Biochemist: The target is DNA binding protein VP4 from Gokushovirinae environmental samples, or possibly one domain of it: MKLQILATMDSAAGAYMRPFFVPSIGVGIRSFADEVNRPSAENVLYQHPEHFSLFHLGSWNDEDGRFDLLKVPVILSQAVSLRMEVPNATVAPQGRQQGPEL

The starting minibinder is: SLSDRAYRRISYNFQVFLSRELRRRAAAGASSAELRAFIADFRAYYRSAQEERYGPSAELDELIEHLYEAQRELYQ

Predicted starting complex, target first:
């Protein structure tokens, strides 16, 4: 079975984050998109999507233990492209709700 | 062969142009099947445009195919 090797590039740090293995490119892109759209103060992909892009590095074959790396990393998606934009996302989601903002 | 800079530019532009058009079509109500069909059409268009710019080559064909397969897997 070939596993795909993906990594997120952090342009603010100027480095790729640690690579990870997924069973398919589609699984990797969907997981990345989910994280990009998960609201959390600690989630840098949500807070600063302009800094992050997902890259494909190659594959690894569990039958012979060999890596098959791409000539250069190839971009799969930018976090900003996967971000679901919600108008006024920084204000109360139900419009003029005045509860906890005071 | 393609330089590293050309390789990155071709890949980046593929993703940016395709994702913008897919978002527009999805917002207009396109089904997953319609989006997959558009990805196939975009691949053919994009390959021809890159061949005009960089010349035809096996390396270019392999890169375009790779980019296409990644997007097709997303919209299965």
């Amino acid at each position: 079975m070939k596993l795909q090797i993906l990594a997120t590039m952090d342009s603010a740090a100027g480095a790729y984050m640690r690579p990870f293995f997924v069973p398919s490119i589609g699984v990797g892109i969907r997981s990345f998109a989910d994280e990009v759209n998960r609201p959390s103060a600690e989630n840098v992909l949500y807070q600063h999507p302009e800094h992050f892009s997902l890259f494909h590095l190659g594959s690894w074959n569990d039958e012979d233990g060999r890596f098959d790396l791409l000539k250069v990393p190839v971009i799969l998606s930018q976090a900003v492209s996967l971000r679901m934009e919600v108008p006024n996302a920084t204000v109360a989601p139900q419009g003029r709700q005045q509860g906890p903002e005071l | 062969s393609l330089s590293d800079r050309a390789y990155r530019r071709i890949s980046y532009n593929f993703q940016v142009f395709l994702s913008r058009e897919l978002r527009r079509r999805a917002a207009a109500g396109a089904s997953s099947a319609e989006l997959r069909a558009f990805i196939a059409d975009f691949r053919a268009y994009y390959r021809s445009a890159q061949e005009e710019r960089y010349g035809p080559s096996a390396e270019l064909d392999e890169l375009i195919e790779h980019l296409y397969e990644a997007q097709r897997e997303l919209y299965q």

Where does it sit?

Structural biologist: Binder helices 1 and 3 lie against the target's loop L70 to P73, strand residues H56 and V74 to Q78, and helical residues I25, G26, I29, R30, S81 and L82. Every structure and binding effect here is computed, not measured. The starting design is the current lead, and each new design is built on and compared with whichever holds that place.

Biochemist: What does V16L+E59S+L74M do?

Structural biologist: It is predicted to weaken binding, and the binder has no reliable placement. In the lead, V16 grazes target Q78, E59 forms a salt bridge with target K71, and L74 rests on target I29. Serine cannot supply that charge, which may matter.

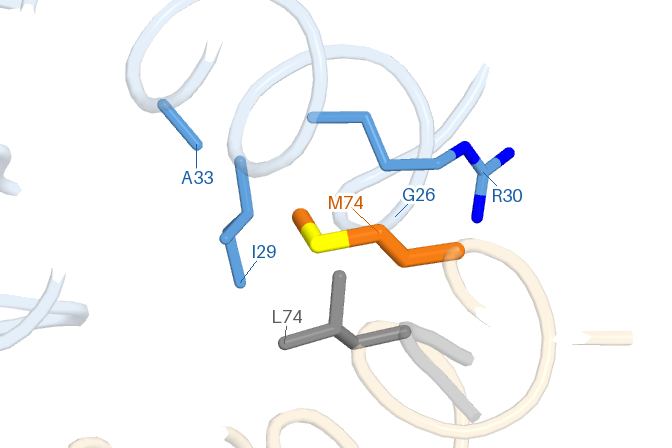
Binder L74M overlaid on the lead's pose near target I29 and R30, with the old side chain gray, the new one orange and target residues blue. Here and below, any dashes link polar atoms that lie close in one sampled model; some don't hold up in repeat predictions, and the text doesn't count them.

Biochemist: And Q15Y+F17R?

Structural biologist: Predicted binding is reduced. Binder Q15 lies against target S77, while F17 has no steady partner. The variant's position is uncertain, so contacts cannot explain the loss.

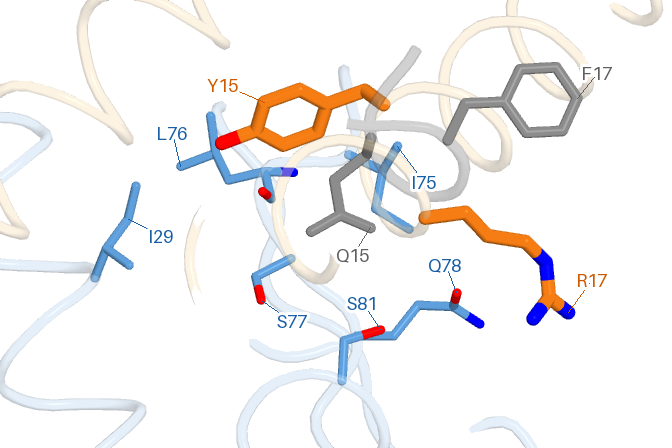
Binder Q15Y and F17R overlaid on the lead's pose, with target I75 to Q78 and S81.

Biochemist: How does E59Y+H66Q+E73Q fare?

Structural biologist: Predicted affinity is lower, with no dependable pose. The replacements remove the charge pairing with target K71 and the ring that hydrogen-bonds to target H56. They also neutralize binder E73, which accepts backbone hydrogen bonds from target I25 and G26. Any could contribute.

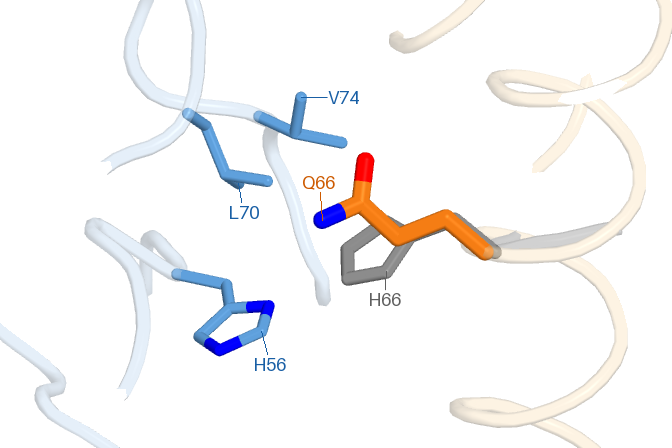
Binder H66Q overlaid on the lead's pose, with target H56, L70 and V74.

Biochemist: What about Y7T+Q15I+E73F?

Structural biologist: That is predicted to be damaging, and the docking is unresolved. Threonine offers less surface than binder Y7 lays against target K71 and V72, isoleucine removes a polar group beside target S77, and phenylalanine cannot make E73's side-chain hydrogen bonds.

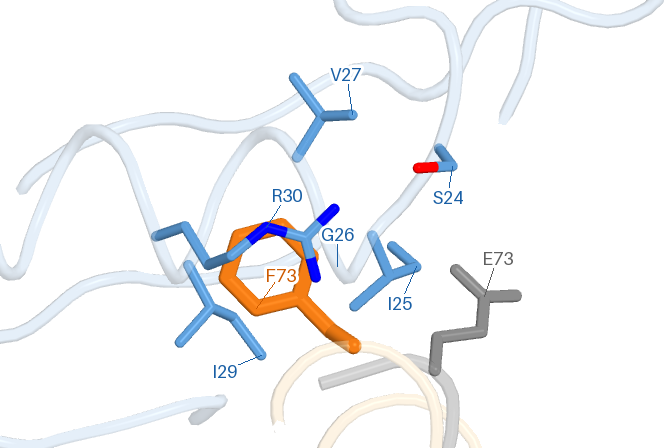
Binder E73F overlaid on the lead's pose, with target I25, G26 and R30.

Biochemist: And Y12I+L63Y+A70I?

Structural biologist: It is expected to reduce affinity. Binder Y12 leans on target Q78, L63 meets target V74, and A70 just reaches target I25, I29 and L76. Larger side chains at 63 and 70 might crowd the interface, but no trustworthy pose shows it.

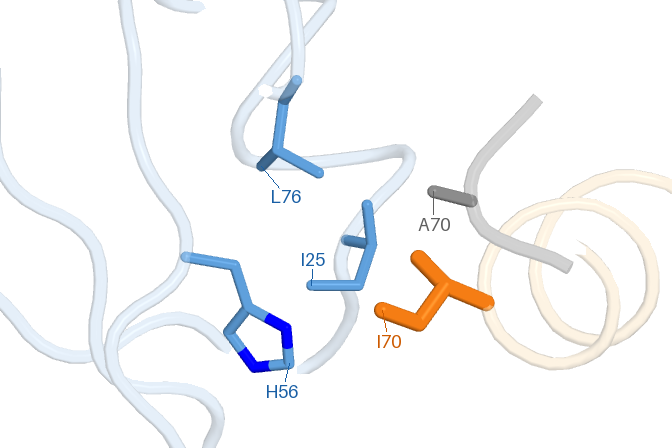
Binder A70I overlaid on the lead's pose, with target I25, H56 and L76.

Biochemist: What happens with F17R+S19N?

Structural biologist: Predicted binding is essentially unchanged, so the lead stays. Binder position 17 has no steady target contact either way. N19 settles against target S81, which the shorter serine only brushes, without evident benefit.

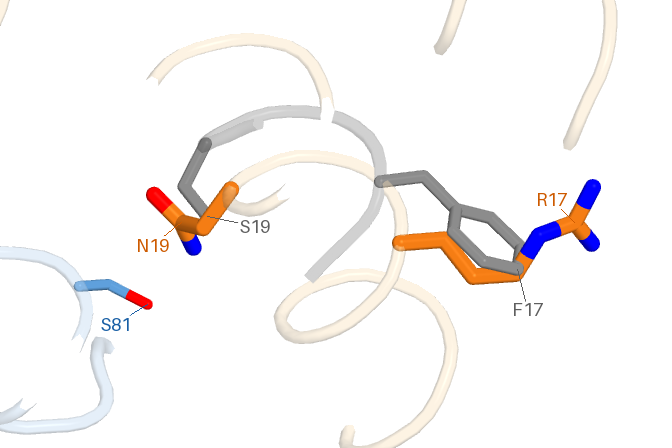
Binder F17R and S19N, with target S81.

Biochemist: And L2Y+D4L+E59R?

Structural biologist: This is predicted to weaken binding, leaving the pose in doubt. In the lead, the backbone of L2 hydrogen-bonds to target K71, and D4 touches target V72. Removing two acids and adding an arginine near that lysine plausibly turns attraction into repulsion.

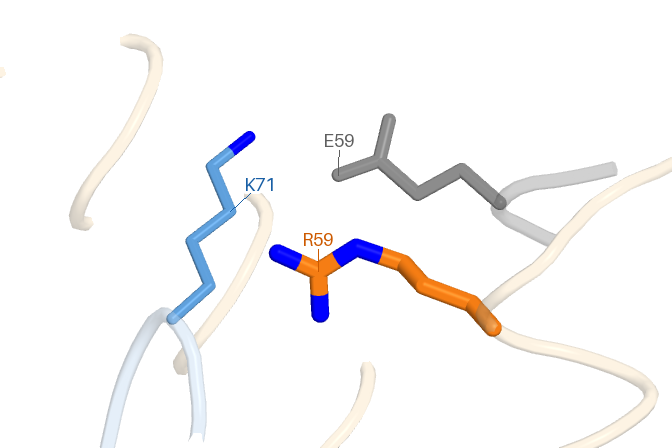
Binder E59R overlaid on the lead's pose, with target K71.

Biochemist: How about Y7F+R8Y+Q71E?

Structural biologist: Predicted affinity falls, and no clear arrangement emerges. Binder Y7 loses its hydroxyl, and R8, skimming target V72, becomes aromatic. Binder Q71 hydrogen-bonds to the backbone of target L76, and glutamate could not stand in if a donor is needed there.

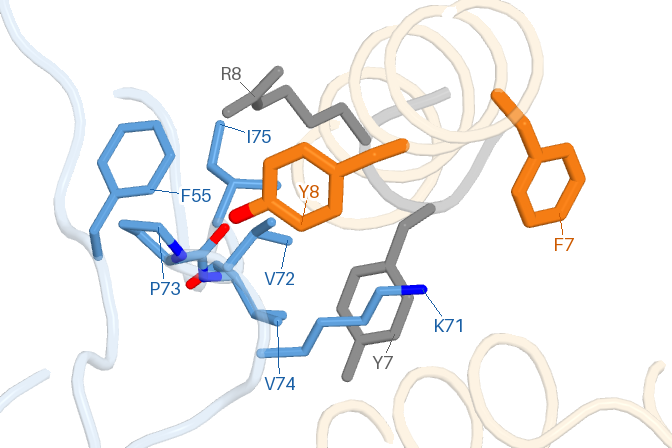
Binder Y7F and R8Y overlaid on the lead's pose, with target K71 to I75.

Biochemist: And R23W+L63S?

Structural biologist: The pair is predicted to be damaging. Binder R23 hydrogen-bonds to the backbone of target S81, which a rigid tryptophan may not manage, and serine gives up L63's nonpolar contact with target V74. With the pose uncertain, both remain suspects.

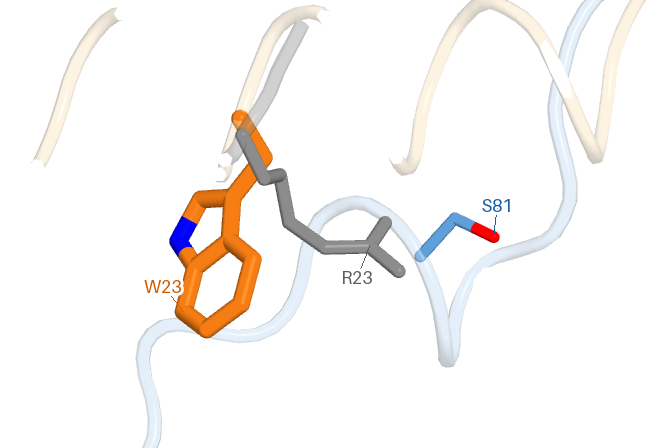
Binder R23W overlaid on the lead's pose, with target S81.

Biochemist: What does Q15Y+Y45R+L67V do?

Structural biologist: It is predicted to strengthen binding and becomes the current lead. Where glutamine meets only target S77, binder Y15 stretches along I75 to Q78, hydrogen-bonding to the Q78 backbone and to S81. Binder R45, in helix 2, has no steady target contact, and V67 draws back from target V74. The pose shifts: binder D4 pairs with target K71, R8 meets V72 and S11 meets V74.

The tyrosine's broad ring and hydroxyl look like the explanation, but Q15Y is also in the design with F17R that loses ground, so its companions may matter.

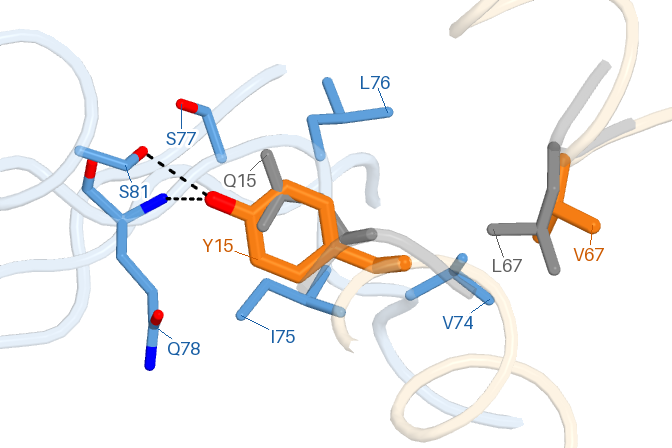
Binder Q15Y and L67V, with target V74 to Q78 and S81.

Biochemist: What about R23D+A70T+Q71Y?

Structural biologist: Predicted binding is sharply reduced, with no credible pose. Binder R23 and A70 now touch the target only lightly, near S81 and L76 respectively. Reversing the charge at 23 could hurt, as could replacing the binder Q71 amide that hydrogen-bonds to the target L76 backbone.

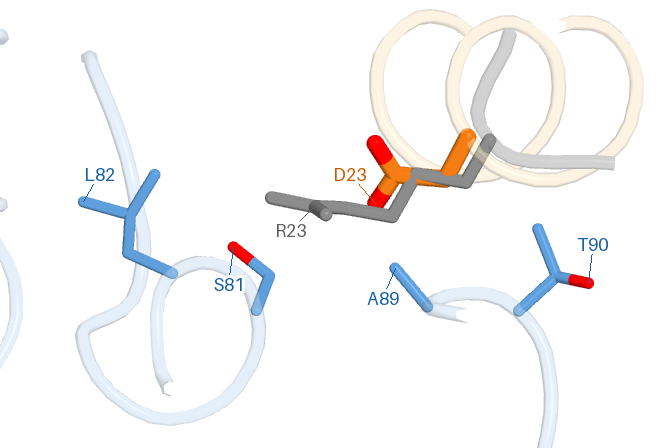
Binder R23D overlaid on the lead's pose, with target S81 and L82.

Biochemist: And R8M+Y15N+H66N?

Structural biologist: Predicted affinity is much lower, and the binder cannot be placed confidently. Binder R8 meets target V72, Y15 covers the strand, and H66 lies across target H56, L70 and V74. Small, polar asparagines probably cover far less than those rings.

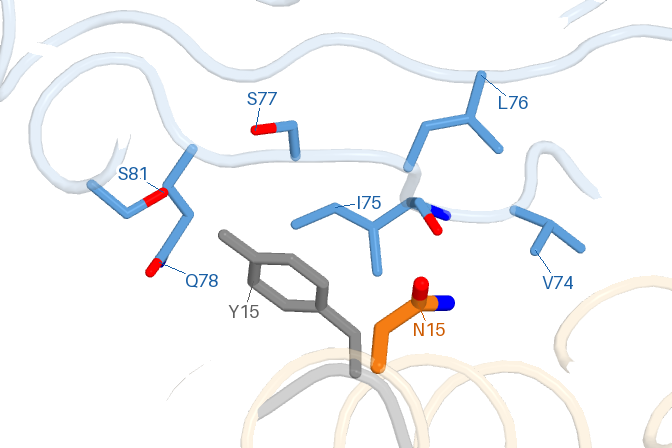
Binder Y15N overlaid on the lead's pose, with target V74 to Q78 and S81.

Biochemist: How does F17R+S19N+H66I fare?

Structural biologist: It is expected to enhance affinity greatly, making it the current lead. Binder I66 gives up histidine's hydrogen bond to target H56 but still lies against H56, L70 and V74, a largely nonpolar patch that should suit isoleucine. N19 gains a hydrogen bond to target S81, while R17 finds no steady partner. Binder E59, E62 and A70 gain contact with target K71, L70 and L76 respectively, though E73 loses its bond to target G26.

F17R+S19N changes little on the starting design, which points toward H66I, but the different background leaves that an inference.

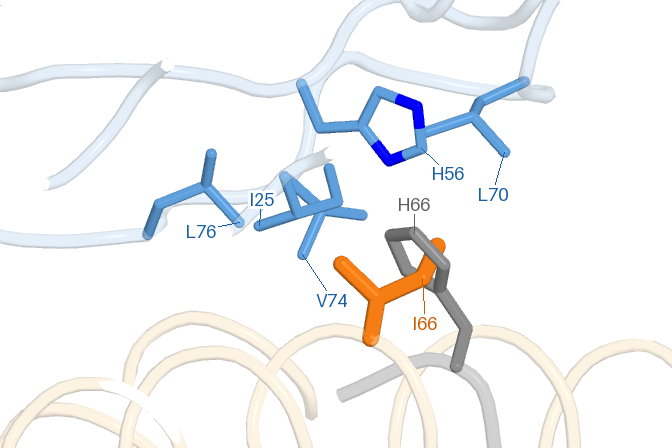
Binder H66I, with target H56, L70, V74 and L76.

Biochemist: And Y7L+R23K?

Structural biologist: Predicted binding is improved, and this is now the current lead. Binder L7 keeps tyrosine's contacts with target K71 and V72 but lets go of V74. K23 lies against target S81 and hydrogen-bonds to its backbone, where arginine makes only glancing contact.

The pose shifts, so binder Y12 hydrogen-bonds to target Q78 and L63 reaches target L70 and V72. Binder L2's hydrogen bond and E59's salt bridge to target K71 disappear, as does S11's contact with target V74. The smaller leucine may let the helices reseat, but the replacements share the credit.

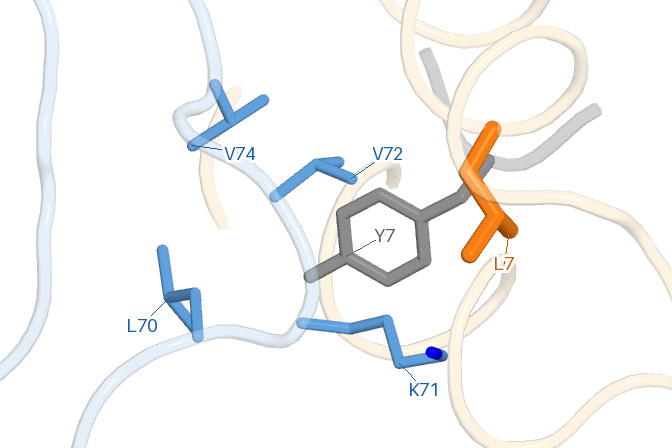
Binder Y7L, with target L70, K71, V72 and V74.

Biochemist: What happens with D4I+Y15V?

Structural biologist: It is predicted to weaken binding severely. Binder I4 touches target K71 and V72 but cannot form the salt bridge. V15 retains target I75 to S77 yet loses Q78 and its backbone hydrogen bond. Binder L7 disengages and Y12 loses its bond to target Q78. New hydrogen bonds from N19 to target S77 and Q78 apparently do not compensate.

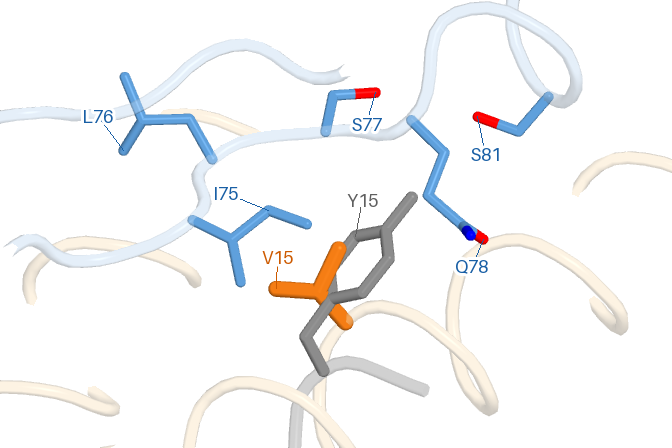
Binder Y15V, with target I75 to Q78 and S81.

Biochemist: And L7A+R8P+L63A?

Structural biologist: Predicted affinity drops steeply. Binder A7 loses target K71 and V72, and A63 keeps only V74, probably because alanine is too short to cover the loop. P8 still touches target V72 but may distort helix 1. Binder D4 loses its hold and Y15 slips off target L76, although E59 regains its salt bridge and A70 and Q71 engage that L76.

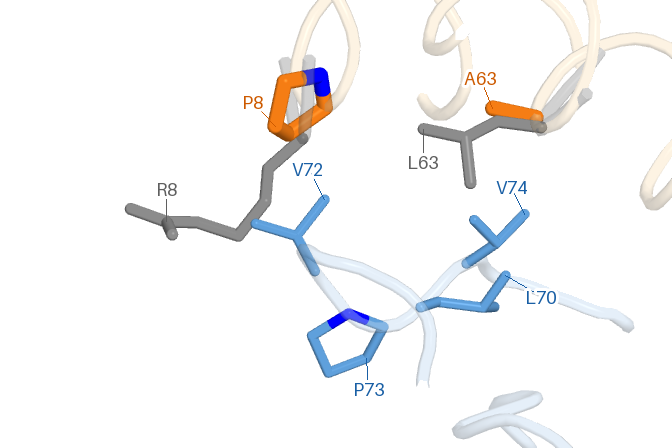
Binder L63A and R8P, with target L70, V72, P73 and V74.

Biochemist: How about Y15D+E62L?

Structural biologist: That is predicted to be highly damaging, with no settled pose. Binder E62 rests against target L70, which leucine could plausibly do too. I suspect the short, charged aspartate replacing Y15 along the strand, though it is not tested alone.

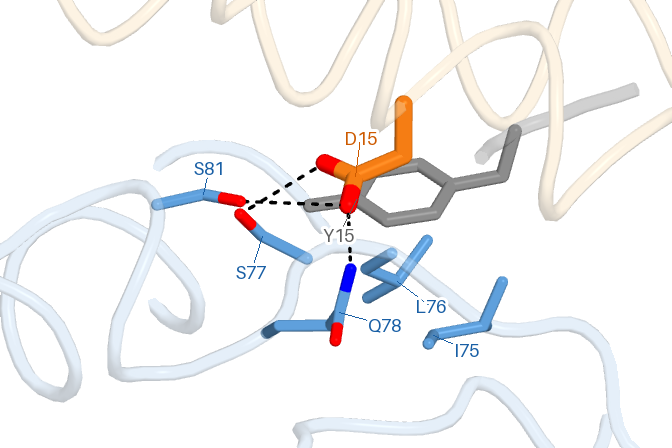
Binder Y15D overlaid on the lead's pose, with target I75 to Q78 and S81.

Biochemist: And D4L+N19Y+E62Y?

Structural biologist: It is expected to reduce affinity substantially. Binder L4, Y19 and Y62 keep the same target neighbours, but the salt bridge to K71 and position 19's hydrogen bond to S81 are gone. Binder K23 also loosens from target S81, and L63 from target L70 and V72, while Q71 regains its bond to target L76. Bulk seems a poor substitute for those polar pairings.

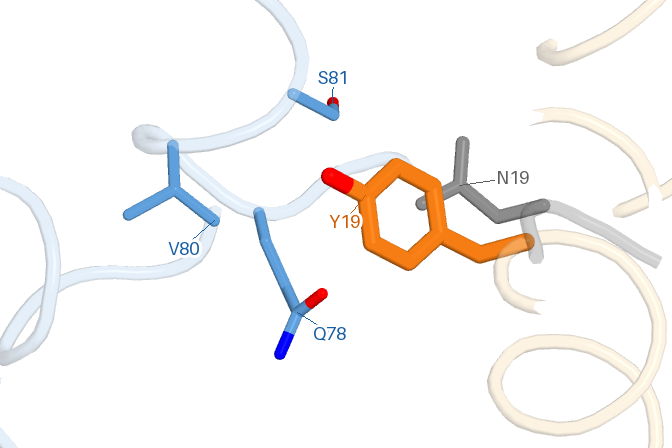
Binder N19Y, with target Q78, V80 and S81.

Biochemist: What does N19D+E62R do?

Structural biologist: It is predicted to be tolerated, with no real gain, so the lead stays. Binder D19 preserves the hydrogen bond to target S81, and K23 adds one. R62 still lies against target L70 and forms a salt bridge with target D68, so the added contacts bring no evident advantage.

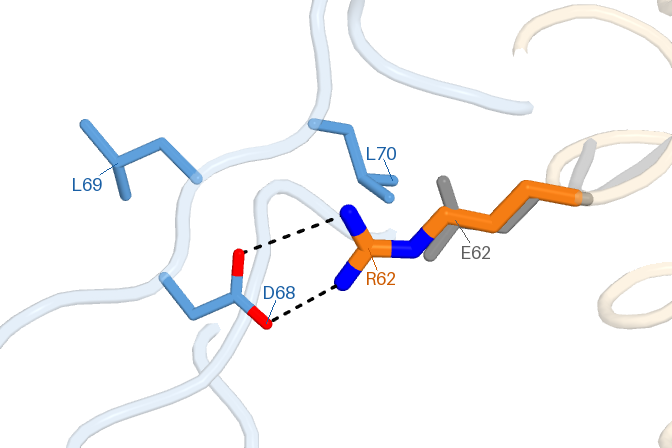
Binder E62R, with target D68, L69 and L70.

Biochemist: Which design comes out best?

Structural biologist: The one carrying Y7L+Q15Y+F17R+S19N+R23K+Y45R+H66I+L67V. It has a confidently modelled interface and far higher predicted affinity than the start. Its sequence is: SLSDRALRRISYNFYVRLNRELKRRAAAGASSAELRAFIADFRARYRSAQEERYGPSAELDELIEIVYEAQRELYQ

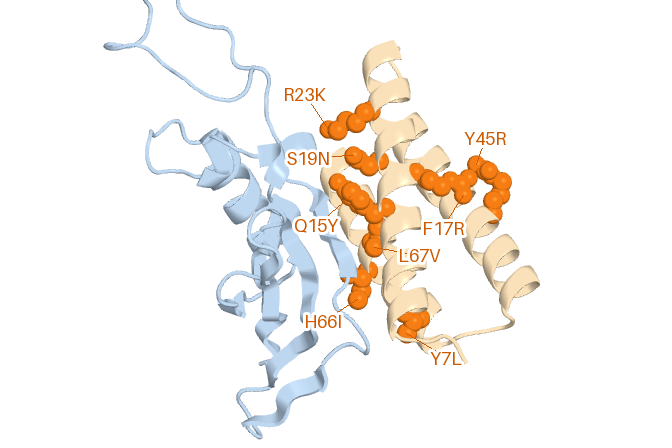
The whole final complex, with the target pale blue, the binder pale orange and side chains that differ from the start as orange spheres.

Biochemist: So what does this target want from a binder?

Structural biologist: The predictions favor medium-sized nonpolar side chains at binder positions 7, 63 and 66, covering the target's L70 to V74 stretch and H56, with an acid at 4 pairing with target K71. They favor tyrosine at 15 along target I75 to Q78, supported by Y12. Target S81 suits a small hydrogen-bonding residue at 19, asparagine or aspartate, and lysine at 23. Binder E73 and L74 complete the interface, pairing with target R30 and resting on target L82, while position 62 appears to accept either charge.

The predictions argue against shrinking Y15, cutting 7 and 63 back to alanine, putting proline in helix 1, or trading the polar residues at 4 and 19 for hydrophobic bulk. Because the replacements come in groups, these preferences are inferences from combinations.